A nanobody design against ParE from Verrucomicrobiaceae

The starting design is a 118-residue nanobody modelled against a helical face of the plasmid stabilization system protein ParE from Verrucomicrobiaceae. All structures and binding changes described here are computational predictions, not experimental observations.

Target sequence: MKIPVVILAGAESDIQHIYNRLSDQRDGAGDDFMEQLGGVIRQLEIFPQSAPQRMLGFRRALVPGYVYGLYYQIEPRGIMVHLIADLRQDPDMLLQKLRERLE

Starting binder sequence: EVQLVESGGGLVQPGGSLRLSCTASGMLSGGYKIGWYRQAPGNQRELAATIFSFGFATYADSVKGRFTISRDKNTVYLQMNSLKPEDTAVYYCHLKLFDSASDDNDYWGQGTQVTVSS

The two are predicted to dock like this:
């Protein structure tokens, strides 16, 4: 039985910004990212614990071919995606973003 | 082979609403996106709205907050509210398959006219 993946409002905004930025850089780049992200989501529905635990109890799945990480928590209601972020940015800024998404 | 059947276009006054639908023949599985591009006379065809197989929707800036795309199985709907004269165009249903092993991964409908005029 698949566990539902819920993209929370903050993560939805993250996806929109990433899609727009990649599409502005190169035709089709945003679509390529969305295809890879969709694959990650399908994998998590089957194997929720496939990504290792990281900071603040979040698990982080990598988006293949990209420098983006998908931060999620497993809850009884589903897999809650809180943040999708460029992993090259300052780790302290990523931690702060995660703290804000928990509130 | 996939065929796309569009409906719902027409003439409406500014501020009015229309709902477009597009049904894809056959089973859609795996990764794909489906939605609408639009083309006004003398202009390039441009994206209006699309929805990905995992449920994420994206919109052109010019329609955000007014248009809502949704999907029920093989049928996609575009709810168009607060229509403006600049929304006048032929709306083409577009399907792109990401998981296809063949070169045939883009499908287009025949288009439906939306006219927003007094």
């Amino acid at each position: 039985m698949k566990i539902p993946v819920v993209i929370l409002a903050g993560a939805e905004s993250d996806i929109q910004h990433i899609y727009n930025r990649l599409s502005d850089q190169r035709d089709g780049a945003g679509d390529d990212f969305m295809e890879q992200l969709g694959g990650v989501i399908r994998q998590l529905e089957i194997f929720p614990q496939s990504a290792p635990q990281r900071m603040l109890g979040f698990r982080r799945a990598l988006v293949p071919g990209y420098v983006y990480g998908l931060y999620y928590q497993i809850e009884p209601r589903g897999i809650m995606v809180h943040l999708i972020a460029d992993l090259r940015q300052d780790p302290d800024m990523l931690l702060q973003k995660l703290r804000e998404r928990l509130e | 082979e996939v065929q796309l059947v569009e409906s719902g276009g027409g003439l409406v006054q500014p501020g009015g609403s229309l709902r477009l639908s597009c049904t894809a023949s056959g089973m859609l599985s795996g990764g794909y996106k489906i939605g609408w591009y639009r083309q006004a006379p003398g202009n390039q065809r441009e994206l209006a709205a699309t929805i990905f197989s995992f449920g994420f929707a994206t919109y052109a800036d010019s329609v955000k907050g007014r248009f809502t795309i949704s999907r029920d199985k093989n049928t996609v709907y575009l709810q168009m509210n607060s229509l403006k004269p600049e929304d006048t165009a032929v709306y083409y249903c577009h399907l792109k398959l990401f998981d296809s092993a063949s070169d045939d991964n883009d499908y287009w409908g025949q288009g439906t006219q939306v006219t927003v005029s007094s």

Numbering is sequential along each chain and follows no antibody scheme. In the binder's CDR2, F52 rests against target Y19 and M34, F54 covers M34, L37, G38 and I41, and F56 meets E12, I15, Q16 and M34. Binder T58 hydrogen-bonds to target Q16 and leans on Y19. From CDR1, K33 forms a salt bridge with target D31. In CDR3, F98 lies across target D31 and E35, and D99 sits near the like charge of E35.

Each variant is made from, and compared with, the best design so far, called the baseline. Edits always refer to binder residues.

Variant F98R behaves in the prediction as a poorer binder. The original ring lies over target D31 and E35, and arginine might seem a natural partner for these acids. The variant has no reliable pose, however, so its contacts cannot be read. Charge complementarity apparently does not make up for the ring, and F98 stays.

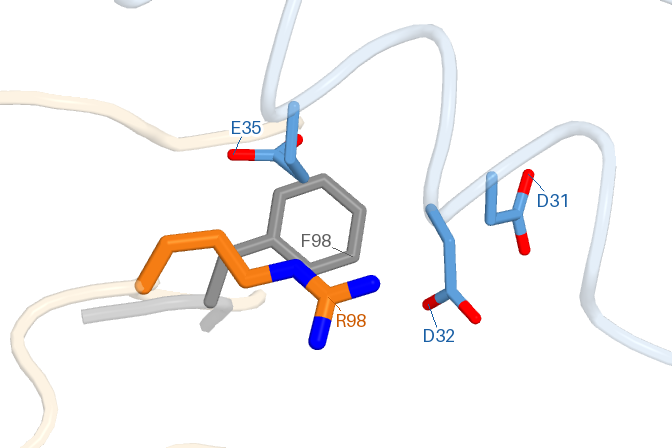
F98R is shown near target D31, D32 and E35, with the old side chain in gray, the new one in orange and target residues in blue. In every panel, a dashed line is a polar contact in that particular model; only those that persist from model to model count as bonds in the text.

The F52R variant is predicted to associate far less readily than the baseline. F52 sits against target Y19 and M34, and with arginine the binder cannot be placed with confidence. A flexible, charged side chain is probably a poor match for an aromatic ring and a methionine. The edit is dropped.

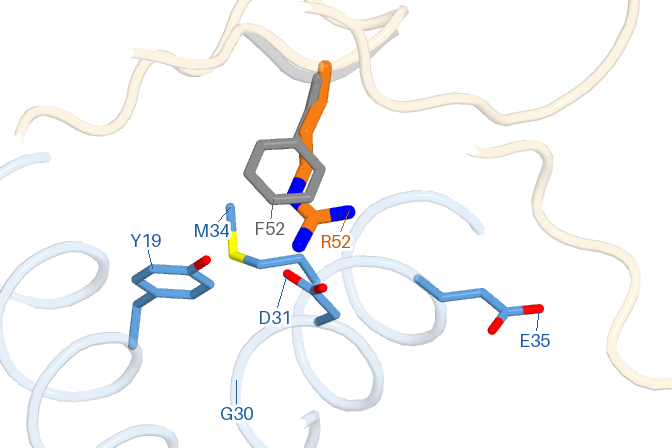
F52R is overlaid on the earlier design's pose, with target Y19, D31, M34 and E35.

On this prediction, F52Y with F56H would make binding much weaker. Both edits add polarity to CDR2 rings, one facing target Y19 and M34, the other facing a patch that includes I15 and M34. Burying polar groups there may be costly, but the pose is uncertain and the two effects cannot be separated. Neither edit is kept.

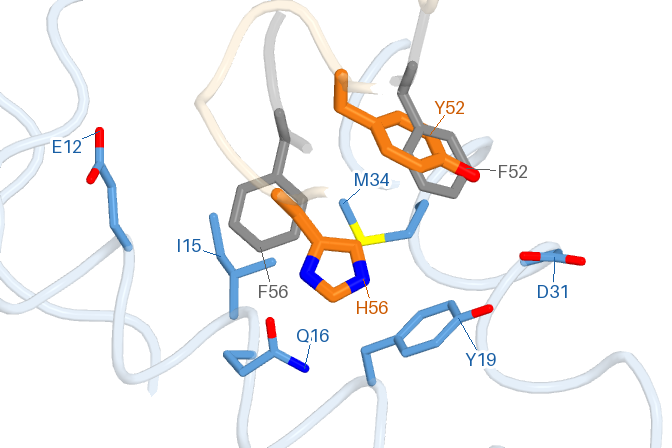
F52Y and F56H are shown with target E12, I15, Q16, Y19, D31 and M34.

With G30T and K96Y, the modelled binder appears to hold the target less tightly. In the baseline, binder G30 only grazes target R42, and K96 only grazes D31. The pair removes a flexible glycine and a positive charge near an acid, and either could matter. With no dependable pose, the contacts do not settle the cause, and both edits are set aside.

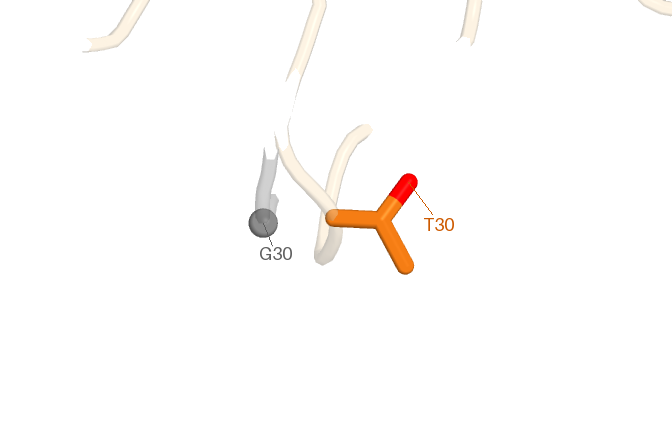
G30T is overlaid on the earlier design's pose, with no target residue close enough to draw.

The variant carrying F54L and A57V behaves as a weaker binder in the model. F54 spans target M34, L37, G38 and I41, while A57 just brushes Q16. Leucine remains hydrophobic but may cover the flat surface at G38 less well than a ring. That is tentative, since the pose is unresolved and valine could contribute. The baseline stands.

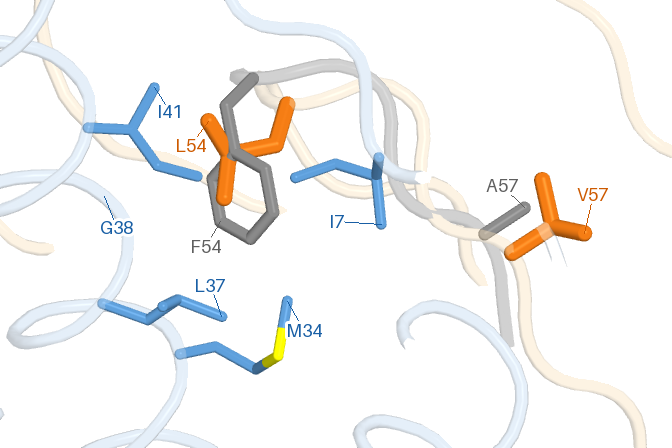
F54L and A57V are shown with target I7, M34, L37, G38 and I41.

F98P is expected to make the binder associate much less readily. Proline removes the ring that covers target D31 and E35, and it also restricts the CDR3 backbone. Either could explain the large loss and the lack of a settled pose. F98 is retained.

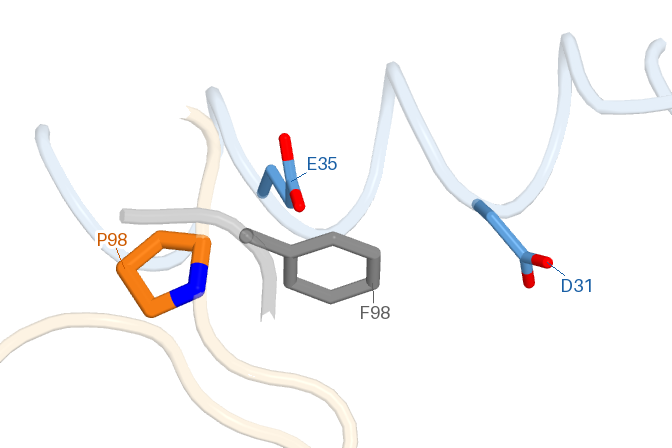
F98P is shown beside target D31 and E35.

By the calculation, K33L with F98H would weaken binding. Leucine cannot make the salt bridge that K33 forms with target D31, and histidine offers D31 and E35 a smaller, more polar ring. No trustworthy pose emerges, and neither edit can be blamed alone. Both are discarded.

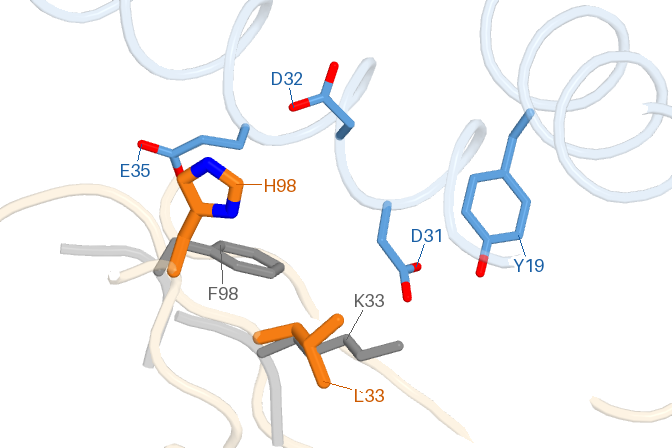
K33L and F98H are shown with target Y19, D31, D32 and E35.

With K33W and F98M, the binder appears in the model to bind far less tightly. The same contacts with target D31 and E35 are at stake, now with a bulky ring replacing the lysine and a flexible chain replacing the phenylalanine. The placement is again uncertain, but hydrophobic side chains alone do not seem to satisfy this acidic patch. The pair is not carried forward.

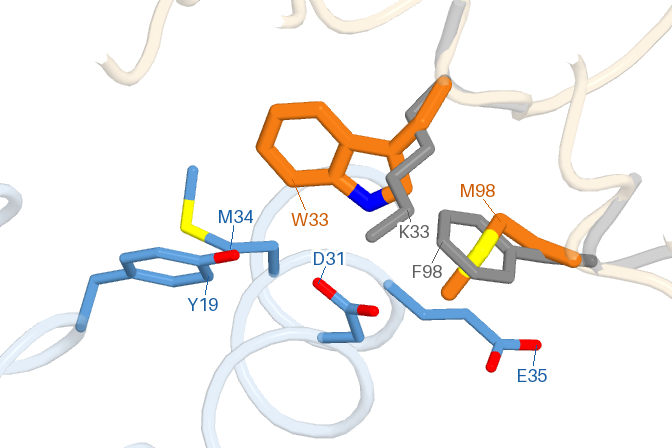
K33W and F98M are overlaid on the earlier design's pose, with target Y19, D31, M34 and E35.

Variant K33R with F52D is predicted to behave as a severely compromised binder. Arginine preserves the positive charge facing target D31, whereas aspartate puts a short acid where a ring met Y19 and M34. F52D is the likelier cause, given F52R, but there is no firm pose and K33R is not tested alone. Both are dropped.

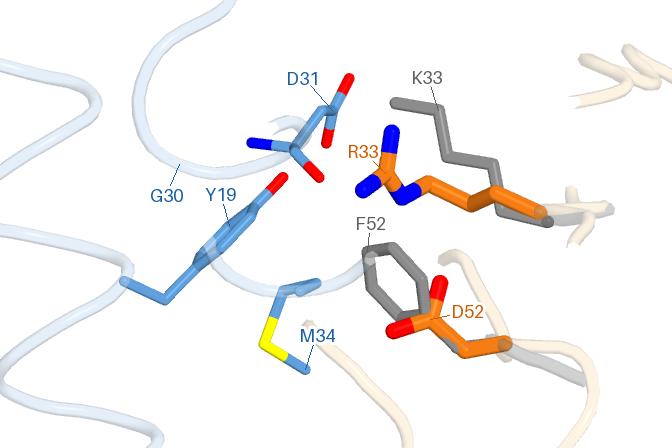
K33R and F52D are overlaid on the earlier design's pose, with target Y19, G30, D31 and M34.

The F52M variant is computed to associate less readily than the baseline. Methionine keeps a nonpolar side chain opposite target Y19 and M34, and the loss is smaller than with arginine, though the pose remains doubtful. The site seems to want the flat shape of phenylalanine as well as its hydrophobicity. F52 stays.

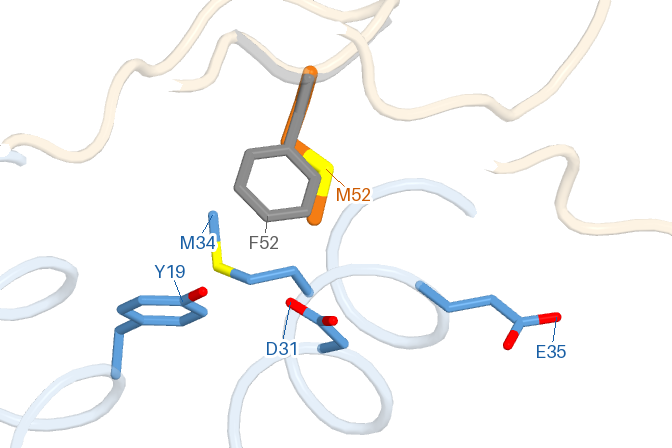
F52M is overlaid on the earlier design's pose, with target Y19, D31, M34 and E35.

On this prediction, A57T with T58I would make binding stronger. Binder position 57 touches target Q16 only lightly, before and after. Position 58 gives up its hydrogen bond to Q16 but still lies against Y19, now with a fully nonpolar side chain. Better hydrophobic contact with that ring may outweigh the lost bond, although neither edit is isolated. Both enter the baseline.

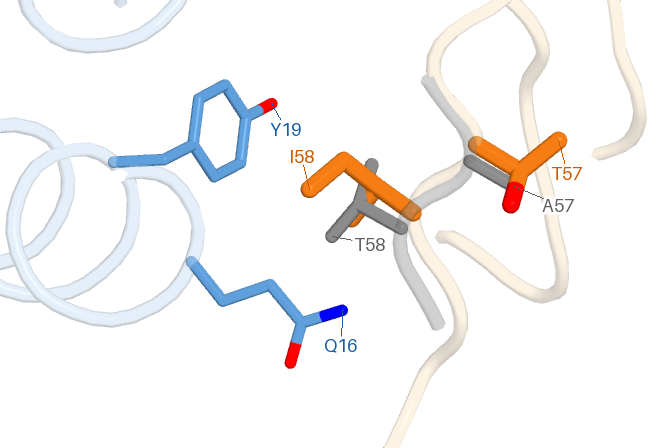
A57T and T58I are shown with target Q16 and Y19.

With S53F, the binder appears to bind far more tightly in the prediction. The serine has no lasting contact with the target, whereas the phenylalanine settles against E35, G38 and R42. Glycine leaves room on the helix surface, and the ring probably fills it while lying along the nonpolar stems of the two charged residues. This single edit adds interface next to binder F54 and joins the baseline.

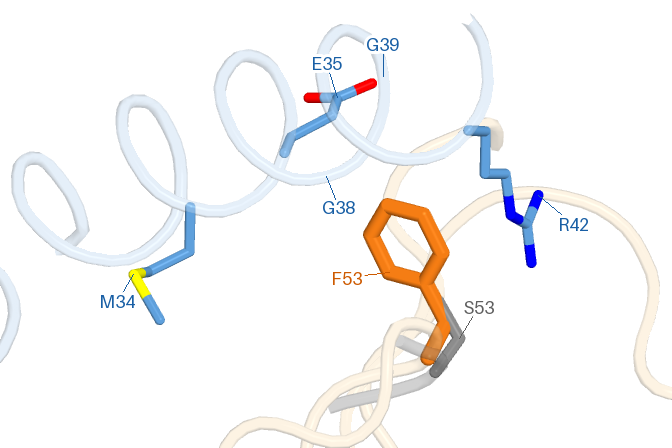
S53F is shown with target M34, E35, G38, G39 and R42.

Variant S100G behaves in the model much like the baseline. Neither serine nor glycine at this CDR3 position makes a steady contact with the target, which fits the lack of effect. The edit is not adopted.

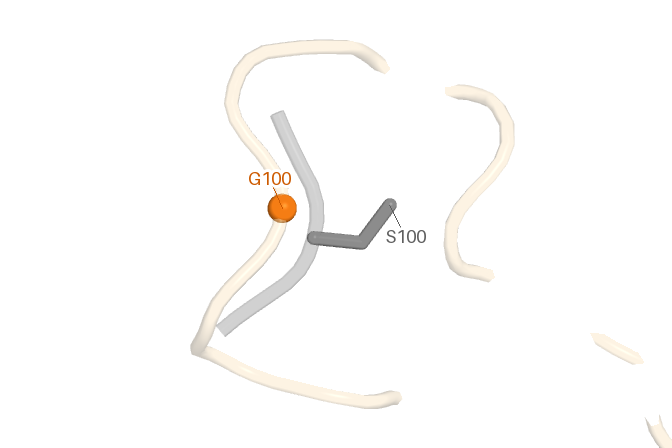
S100G is shown with no target residue near enough to draw.

The variant with F56T and S100R is predicted to associate less readily. F56 in this baseline meets target E12, I15 and M34, and threonine keeps I15 and M34 but loses E12. Nearby, binder I58 gains contact with target Q16 and M34, and the backbone of binder Y59 hydrogen-bonds to Q16, yet these gains do not compensate. R100, like the serine, has no stable target contact, so the missing ring is the more plausible cause, though it is not isolated. Neither edit is kept.

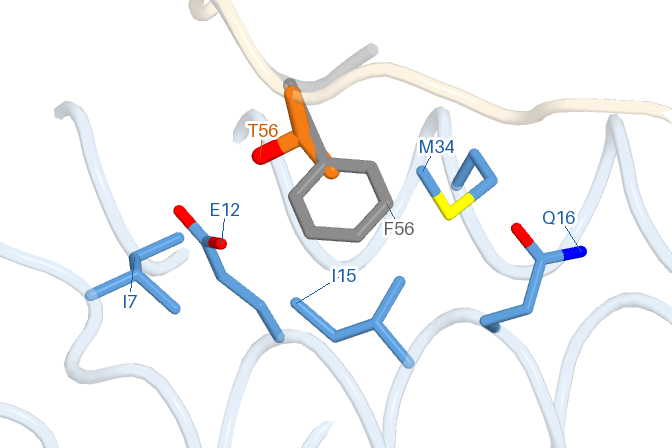
F56T is shown with target I7, E12, I15, Q16 and M34.

On this prediction, G31S would leave binding about the same. This CDR1 position of the binder makes no sustained target contact as either glycine or serine. The baseline keeps its glycine.

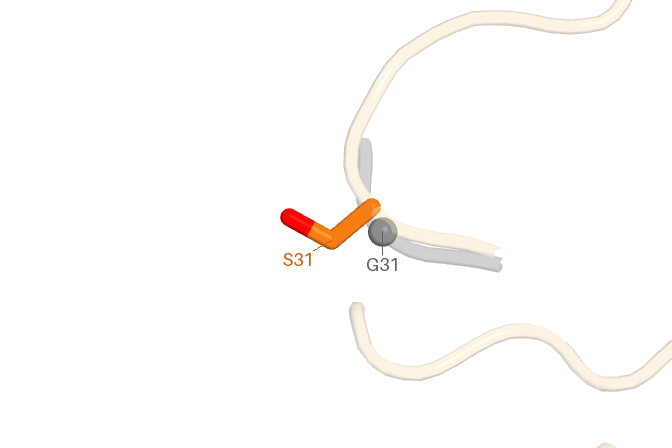
G31S is shown with no target residue within drawing range.

With F98Y, the modelled binder appears to bind much less tightly. The ring still meets target E35 but loses D31. The effect spreads: binder F52 loses target Y19, F53 loses E35, and K96 loses the salt bridge it makes with D31 in this baseline. The added hydroxyl may not fit, shifting the ring and unsettling its neighbours. The edit is rejected.

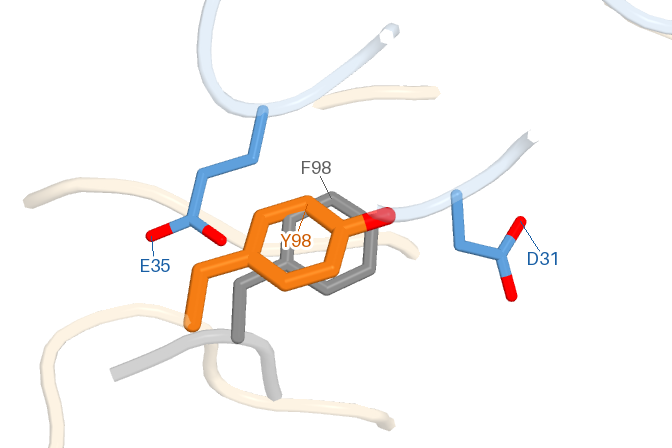
F98Y is shown beside target D31 and E35.

Variant G30K with S102L is predicted to behave as a binder roughly equivalent to the baseline. Neither binder position holds a steady target contact before or after, so the added charge and hydrophobic bulk seem to find no partner. Neither edit is carried forward.

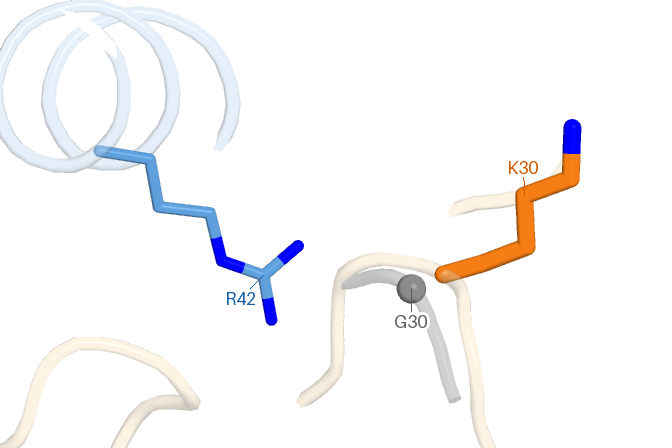
G30K is shown with target R42.

The best design overall is the starting nanobody with S53F, A57T and T58I. It is predicted to bind far more strongly than the start, and its interface is modelled with confidence.

Final binder sequence: EVQLVESGGGLVQPGGSLRLSCTASGMLSGGYKIGWYRQAPGNQRELAATIFFFGFTIYADSVKGRFTISRDKNTVYLQMNSLKPEDTAVYYCHLKLFDSASDDNDYWGQGTQVTVSS

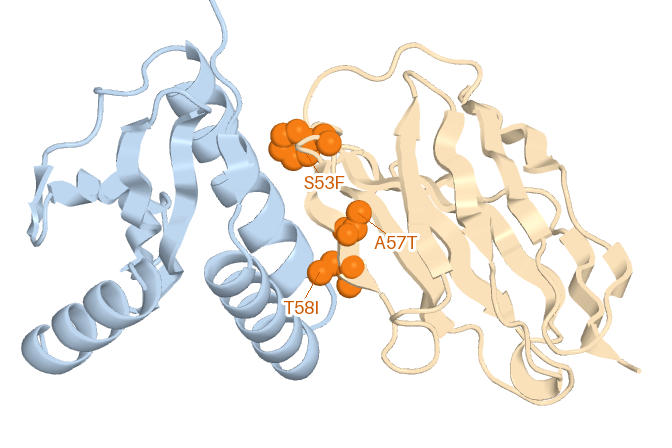
The final complex shows the target in pale blue, the binder in pale orange and the side chains that differ from the start as orange spheres.

The predictions favor a broad, nonpolar CDR2 surface laid over the target's helices. Binder F52 covers target Y19 and M34, F53 covers E35, G38 and R42, F54 covers M34, L37, G38 and I41, and F56 covers E12, I15 and M34. Phenylalanine is the preferred side chain among those tried at each, with direct evidence at 52 and 53 and only paired edits at 54 and 56. Isoleucine at 58, accompanied by threonine at 57, suits target Y19, and the hydrogen bond from 58 to Q16 appears dispensable.

At the acidic patch, the predictions favor keeping binder K33 and K96 as salt-bridge partners for target D31, though both are only ever edited alongside another position. They also favor phenylalanine at 98, across D31 and E35, where even tyrosine is costly. They argue against charged or flexible replacements for the rings at 52 and 98, and against shrinking those at 54 and 56. The edits tried at binder positions 30, 31, 100 and 102 make no steady contact in the well-placed models and offer no predicted gain.